A nanobody against the transcriptional activator HlyU

The binder, a nanobody, covered a surface of HlyU made mainly of strands and adjoining loops, where charged side chains lay among hydrophobic ones. All structures and binding outcomes described here came from a computer prediction, not from measurement.

Target sequence: MASILSNILSIFTGGGASTTSAEKTGGSTLSAEPQAHGDCTIHATPQREGNQFRLMGRIEKDVNGETLVRNFIRADVFTSADDALESTFRKARQIIDQNGPSLFGDGEKVRQV

Starting nanobody: QVQLQESGGGSVQAGGSLRLSCVASGSVSGIKLTDWYRQAPGKQRELVAGIDDDDITWYGDFVKGRFTISRDNAKNTVYLQMDSLKPEDTAVYYCAAYKQEPGLPFILYWGHGTQVTVSS

Folding the sequences together gives this model.
């Protein structure tokens, strides 16, 4: 039987150091058919948080053969899935309209708005 | 990496007040939304309040105007002012922050929690 002492020590010494945790969003999101708005595509993906949904989604635009992405999240929370989706699409249209050319003007591949 | 540290918890009599602080450190640029959650023994974690970087706020129905979330950007700190506390508010309170890492969806970072105990 090979010694496992170093594995046991690694497990014990590593456990306390990760007191702050992180988790990816997107695993428990709603989704709906994307909607076009101008030359942008809106993906509404409200984040499930218990029995509620957080306003969350992304806006995409093809620029010179590359898809640029603008992710967004807001404080708004909904108990209805349909309300969360509709509000996310409405917020995305608002973001597109209010930013105009500046939304993708910096050319960043992925950023938040 | 973002690190979140809560403080301001403690014991208080019903009707009293506490103010929780959540200090963010590390790579804090790009935090879009900070929440307070709470978890009482034997219950699921529940969202208490949230504030985004446009200062739009949200509160759980149980708050009923007793709590106020606010933000001080210069200090990378989000506060939860808790007034008119009830025994039902006894829980561990957690700060959580959403930030986008390059090439990823939003990541939700969690603090360690701070105990709030309200005696009748």
């Amino acid at each position: 039987m090979a010694s496992i002492l170093s594995n046991i020590l690694s497990i014990f010494t590593g456990g306390g150091a990760s007191t702050t945790s992180a988790e990816k969003t997107g695993g428990s999101t709603l989704s709906a058919e994307p909607q076009a708005h101008g030359d942008c595509t809106i993906h509404a993906t409200p984040q499930r948080e218990g029995n509620q949904f957080r306003l969350m989604g992304r806006i995409e635009k093809d620029v010179n053969g590359e898809t640029l992405v603008r992710n967004f999240i807001r404080a708004d929370v909904f108990t209805s899935a349909d309300d969360a989706l509709e509000s996310t699409f409405r917020k995305a249209r608002q973001i597109i309209d209010q930013n105009g050319p500046s939304l993708f003007g910096d050319g960043e591949k992925v950023r938040q708005v | 990496q973002v690190q979140l540290q809560e403080s301001g918890g403690g014991s208080v009599q019903a009707g009293g007040s506490l103010r929780l602080s959540c200090v963010a450190s590390g790579s804090v640029s790009g935090i879009k939304l900070t929440d307070w959650y709470r978890q009482a023994p034997g219950k699921q974690r529940e969202l208490v309040a949230g504030i985004d970087d446009d200062d739009i706020t949200w509160y759980g129905d149980f708050v009923k105007g007793r709590f106020t979330i606010s933000r001080d950007n210069a200090k990378n700190t989000v506060y939860l002012q808790m007034d008119s506390l009830k025994p039902e508010d006894t829980a561990v309170y957690y700060c959580a922050a959403y930030k986008q890492e390059p090439g990823l969806p939003f990541i939700l970072y969690w603090g360690h929690g701070t105990q709030v105990t309200v005696s009748s």

Residues were numbered sequentially along each chain, without an antibody numbering scheme. Each round mutated the best design so far, the incumbent, and was compared with it.

Round 1. L33R, in CDR1, was expected to hurt badly. The binder's Leu33 had packed against the target's Arg54, Ile73 and Ala75, and the variant could not be placed reliably. Arginine probably fitted poorly because it brought a positive charge into a greasy contact beside another arginine.

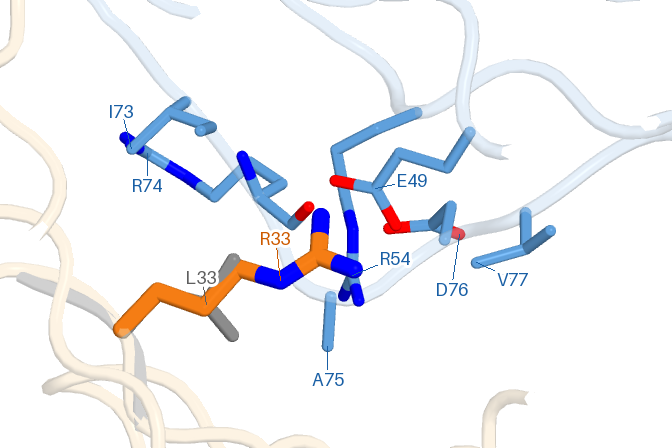
L33R overlaid on the earlier pose near target Arg54, Ile73 and Ala75, with the old side chain gray, the new one orange and target residues blue. Each close-up shows one of several predicted models, with close polar atoms joined by dashes; the discussion ignores those that don't recur across predictions.

Round 2. L33W, D54S, L104G and Y109F together had a strongly negative predicted effect, leaving no trustworthy complex. Tryptophan may have crowded the binder's position 33, while serine could not keep the salt bridge from its Asp54 in CDR2 to target Arg74. In CDR3, Leu104 had only grazed target Asn71, and Tyr109 had rested on target Ala22. No single mutation could be blamed.

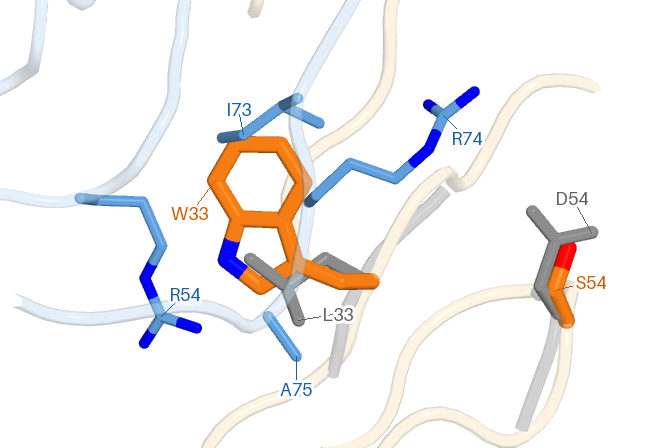
L33W and D54S overlaid on the earlier pose, with target Arg54, Ile73, Arg74 and Ala75.

Round 3. The combination of I31H, D35E, D54T and Q100H was expected to hurt severely, and its pose was uncertain. The binder's Ile31 had made little contact, but its Asp35 and Asp54 had paired with target Arg54 and Arg74, respectively. Its Gln100 in CDR3 had hydrogen-bonded to target Asn71 and Gln112. Any of these polar links might have been disturbed.

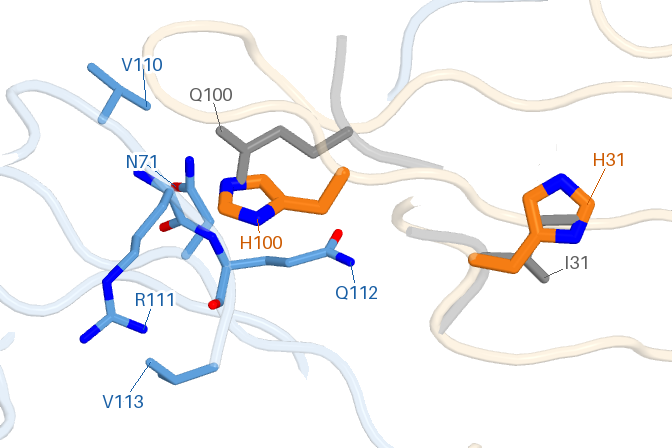
Q100H and I31H overlaid on the earlier pose, with target Asn71, Arg111 and Gln112.

Round 4. For L33F, D54A, F106L and Y109N, the predicted effect was strongly negative. The binder's Phe106 in CDR3 had packed against target Met56, Asn71, Phe72, Ile73 and Gln112. Shrinking it coincided with altering two other packing residues and removing the charge that paired with target Arg74. No dependable pose emerged to separate these effects.

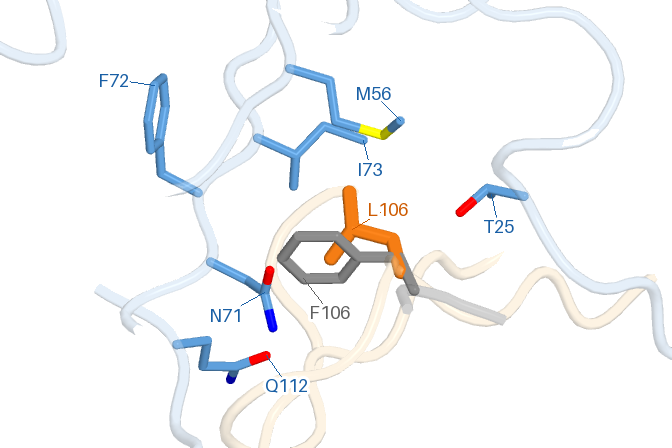
F106L overlaid on the earlier pose, with target Met56, Asn71, Phe72 and Ile73.

Round 5. Y98N, I107D, L108S and Y109L, all in CDR3, were jointly expected to hurt greatly. The binder's Tyr98 had packed on target Thr25 and Ile73 and hydrogen-bonded to Glu49, while binder residues 107 to 109 had lain along the target strand from Ala22 to Lys24. The variant had no convincing placement, possibly because smaller side chains reduced packing and the new aspartate approached target Glu23.

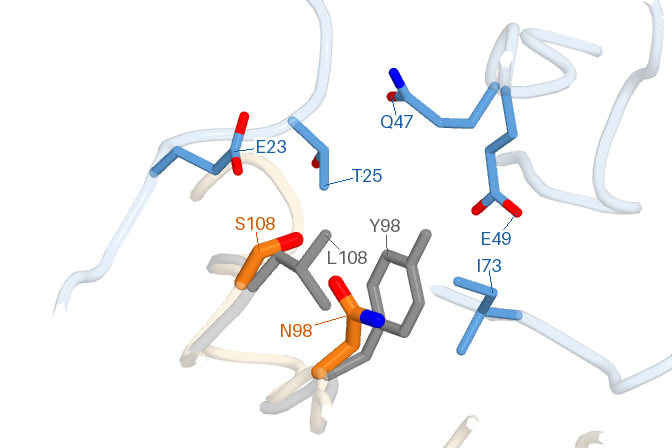
Y98N and L108S overlaid on the earlier pose, with target Glu23, Thr25, Glu49 and Ile73.

Round 6. G30F, in CDR1, had a large negative predicted effect. The binder's Gly30 had hydrogen-bonded through its backbone to target Gln112. With phenylalanine the binding geometry became uncertain, suggesting that the loop needed glycine's small size or backbone freedom.

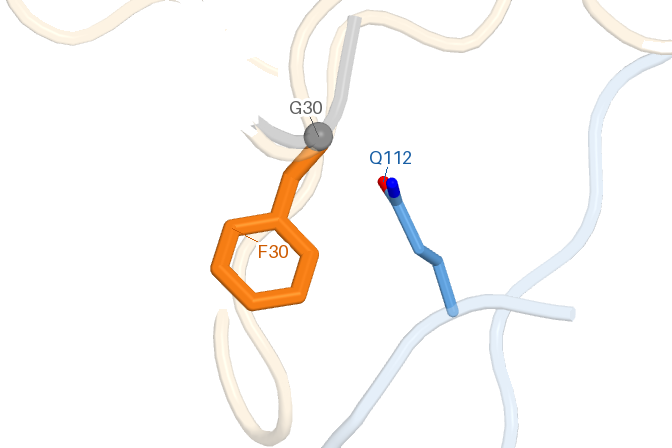
G30F overlaid on the earlier pose, beside target Gln112.

Round 7. G50L, in CDR2, was expected to hurt substantially. The binder's Gly50 had only brushed target Ala75, so lost contacts hardly explained why no reliable complex was found. There may simply have been no room for leucine.

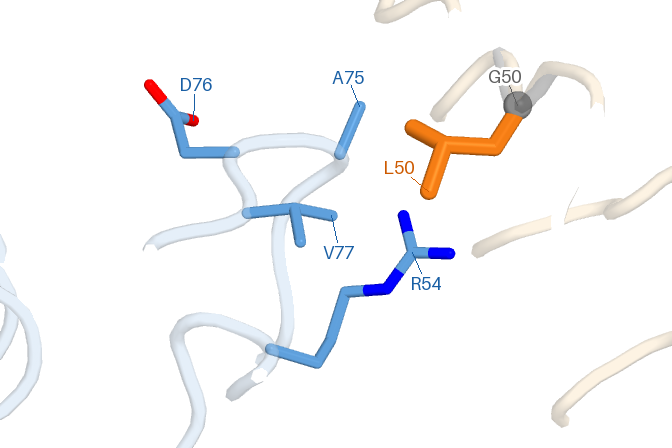
G50L overlaid on the earlier pose, with target Arg54, Ala75, Asp76 and Val77.

Round 8. The predicted effect of F106M was strongly negative. Besides packing around target Phe72 and Ile73, the binder's Phe106 had made backbone hydrogen bonds to target Thr25. Methionine kept the hydrophobic character but gave no credible pose; perhaps its flexible chain held this stretch of CDR3 less firmly.

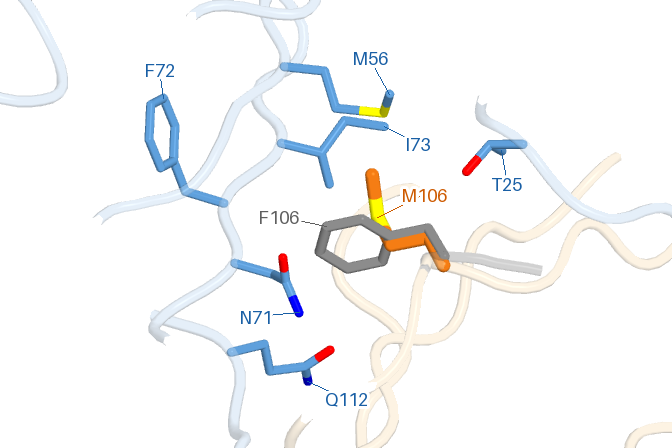
F106M overlaid on the earlier pose, with target Thr25, Met56, Phe72 and Ile73.

Round 9. D35Q, in CDR1, was expected to hurt heavily. The binder's Asp35 had formed a salt bridge with target Arg54 while sitting near the like charge of target Glu49. Neutral glutamine would remove both the attraction and the repulsion, and the variant could not be positioned with confidence. The salt bridge probably mattered more.

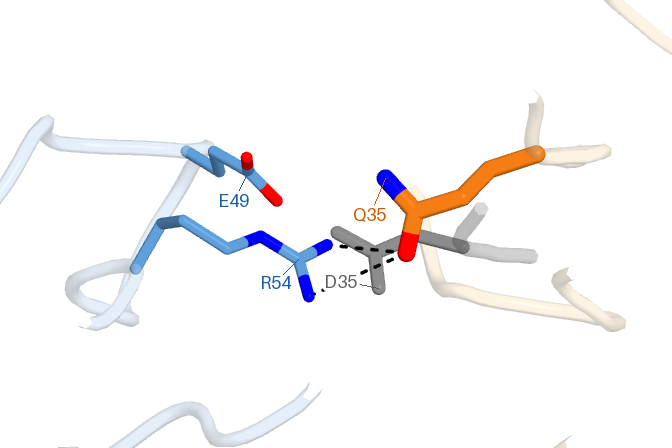
D35Q, shown with target Glu49 and Arg54.

Round 10. With D52R, in CDR2, the predicted effect was sharply negative. The binder's Asp52 had packed on target Arg74 and Ala75 and hydrogen-bonded to the Ala75 backbone, despite the nearby negative charge of target Asp76. Arginine yielded no reliable pose, plausibly because it could not accept that hydrogen bond and placed a long, positive side chain against Arg74.

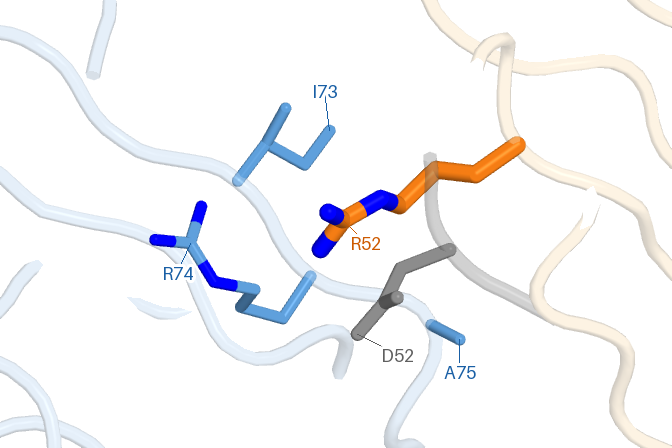
D52R, shown with target Ile73, Arg74 and Ala75.

Round 11. K32R, in CDR1, was expected to help, and the variant became the incumbent. The binder's Lys32 had packed on target Gln112 and hydrogen-bonded to the backbone of target Val113, but had sat close to the positive target Arg74. Arginine kept only the Gln112 packing, while the binder's framework Trp110 gained packing on target Ser21. Since the charge was unchanged, the benefit may have come from holding it farther from Arg74.

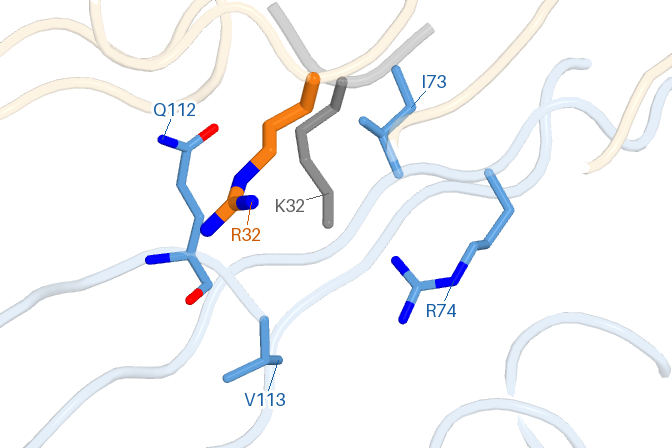
K32R, shown with target Arg74, Gln112 and Val113.

Round 12. L108R, in CDR3, had a positive predicted effect and was carried forward alongside K32R. Like leucine, arginine packed on target Glu23 and shared a backbone hydrogen bond with it, but it added salt bridges to both Glu23 and Glu49. This charge match probably outweighed the loss of hydrogen bonds from binder Tyr37 and Tyr98 to Glu49. The binder's Asp35 also no longer lay close to Glu49, and its Trp58 and Gln100 gained hydrogen bonds.

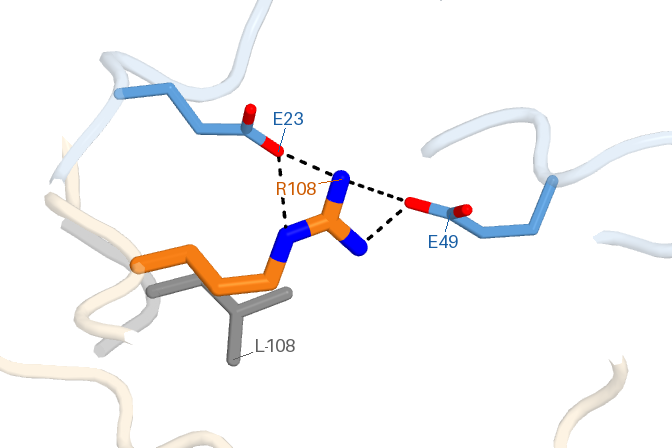
L108R, shown with target Glu23 and Glu49.

Round 13. F106I was expected to make little difference, so the incumbent stayed. Isoleucine reproduced phenylalanine's backbone hydrogen bonds to target Thr25 and its packing on target Thr25, Asn71, Phe72, Ile73 and Gln112, although binder Gly30 and Gln100 lost some contacts. An aromatic ring therefore seemed dispensable. Branched isoleucine may have been firmer than methionine, but the two were tried in different backgrounds.

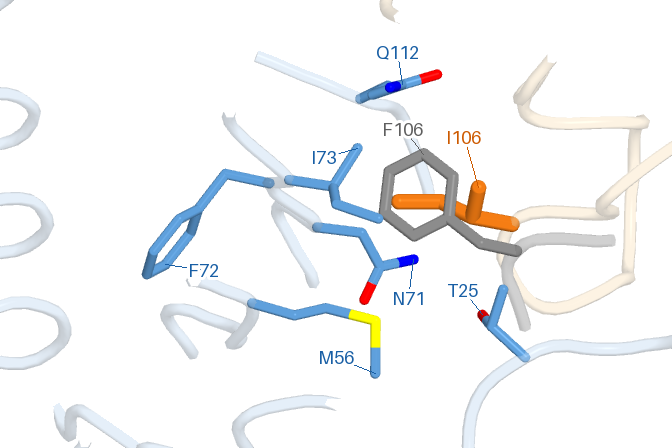
F106I, shown with target Thr25, Asn71, Phe72 and Ile73.

Round 14. W58K, in CDR2, was expected to hurt and was not kept. The binder's Trp58 had packed on target Gln52, Ala75 and Val77 and hydrogen-bonded to the Val77 backbone. Lysine packed only on Ala75 and Asp76, and the binder lost a few contacts elsewhere while gaining one. In this background, the slimmer side chain apparently covered the target loop less well.

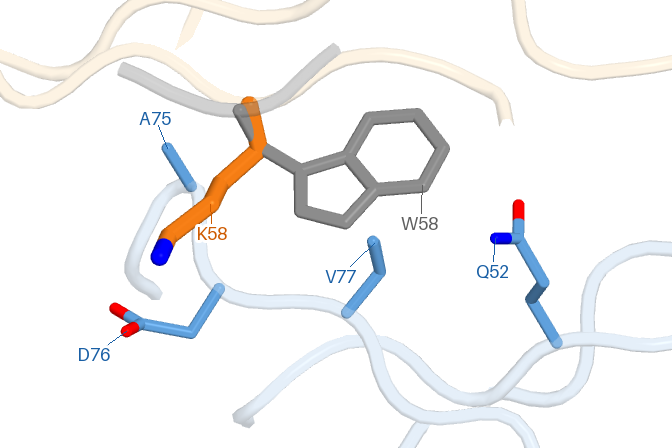
W58K, shown with target Gln52, Ala75, Asp76 and Val77.

Round 15. For P105L, in CDR3, the predicted effect was about neutral, and the incumbent stood. The binder's Pro105 had packed on target Lys24, whereas leucine only skimmed Lys24 and Thr25. Framework Leu47 of the binder gained packing on target Val77. Proline's rigid ring did not appear essential.

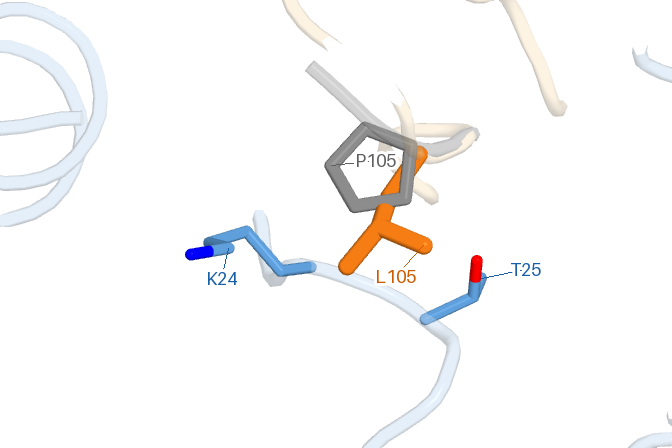
P105L, shown with target Lys24 and Thr25.

Round 16. L104V, in CDR3, was expected neither to help nor to hurt, and was set aside. Valine packed on target Lys24, which leucine had scarcely reached. However, binder Pro105 lost its own packing there and binder Gln100 lost contact with target Asn71, so gains and losses may have cancelled.

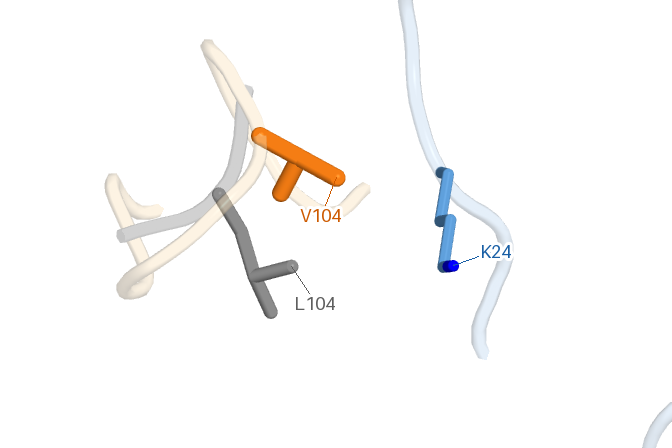
L104V, shown with target Lys24.

Round 17. R32M, D53T, W58K and I107V together had a positive predicted effect, and all were kept. The binder's Met32 packed on target Val113 as well as Gln112, with no charge to oppose target Arg74. Its Thr53 in CDR2 lightly touched Arg74, where aspartate had made no steady contact, and its Val107 only grazed the target strand on which isoleucine had packed. Its Lys58 lacked tryptophan's hydrogen bond and Gln52 contact but this time packed on target Ala75 and Val77. Binder Tyr37 regained its hydrogen bond to target Glu49, though binder Asp35 again lay near that charge. No single mutation could be credited, and W58K, unfavorable alone, may have been either compensated for or better accommodated.

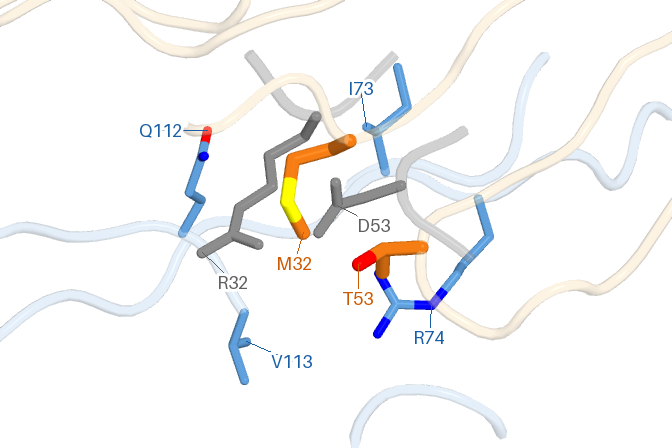
R32M and D53T, shown with target Arg74, Gln112 and Val113.

The design from round 17 was the best overall. It differed from the start by K32M, D53T, W58K, I107V and L108R, had a confidently modelled interface, and was predicted to bind far better.

Final nanobody: QVQLQESGGGSVQAGGSLRLSCVASGSVSGIMLTDWYRQAPGKQRELVAGIDTDDITKYGDFVKGRFTISRDNAKNTVYLQMDSLKPEDTAVYYCAAYKQEPGLPFVRYWGHGTQVTVSS

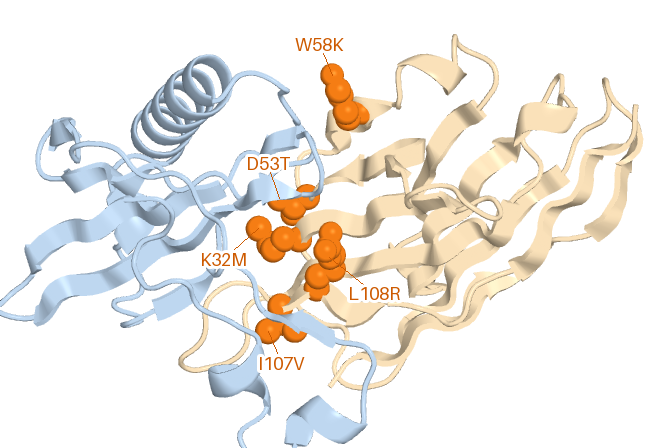
The whole final complex, with the target pale blue, the binder pale orange and side chains that differ from the start as orange spheres.

The predictions favored a binder that matched this target's charges: aspartate at binder position 35 for target Arg54, and arginine at 108 for target Glu23 and Glu49. Binder Asp52 suited the target loop at Arg74 and Ala75. Asp54 and Gln100 of the binder supplied a salt bridge and hydrogen bonds, though neither was mutated alone.

Around target Ile73, the predictions favored leucine at binder position 33 and phenylalanine or isoleucine at 106, with CDR3 and the following framework making backbone hydrogen bonds to target Ser21, Glu23 and Thr25. Binder position 32 did better with arginine than lysine and carried methionine in the best design, while 104 and 105 each tolerated a hydrophobic swap. The changes to avoid, according to the predictions, were arginine at binder positions 33 or 52, bulk in place of glycines 30 or 50, glutamine at 35, methionine at 106, and lysine at 58 as a lone mutation.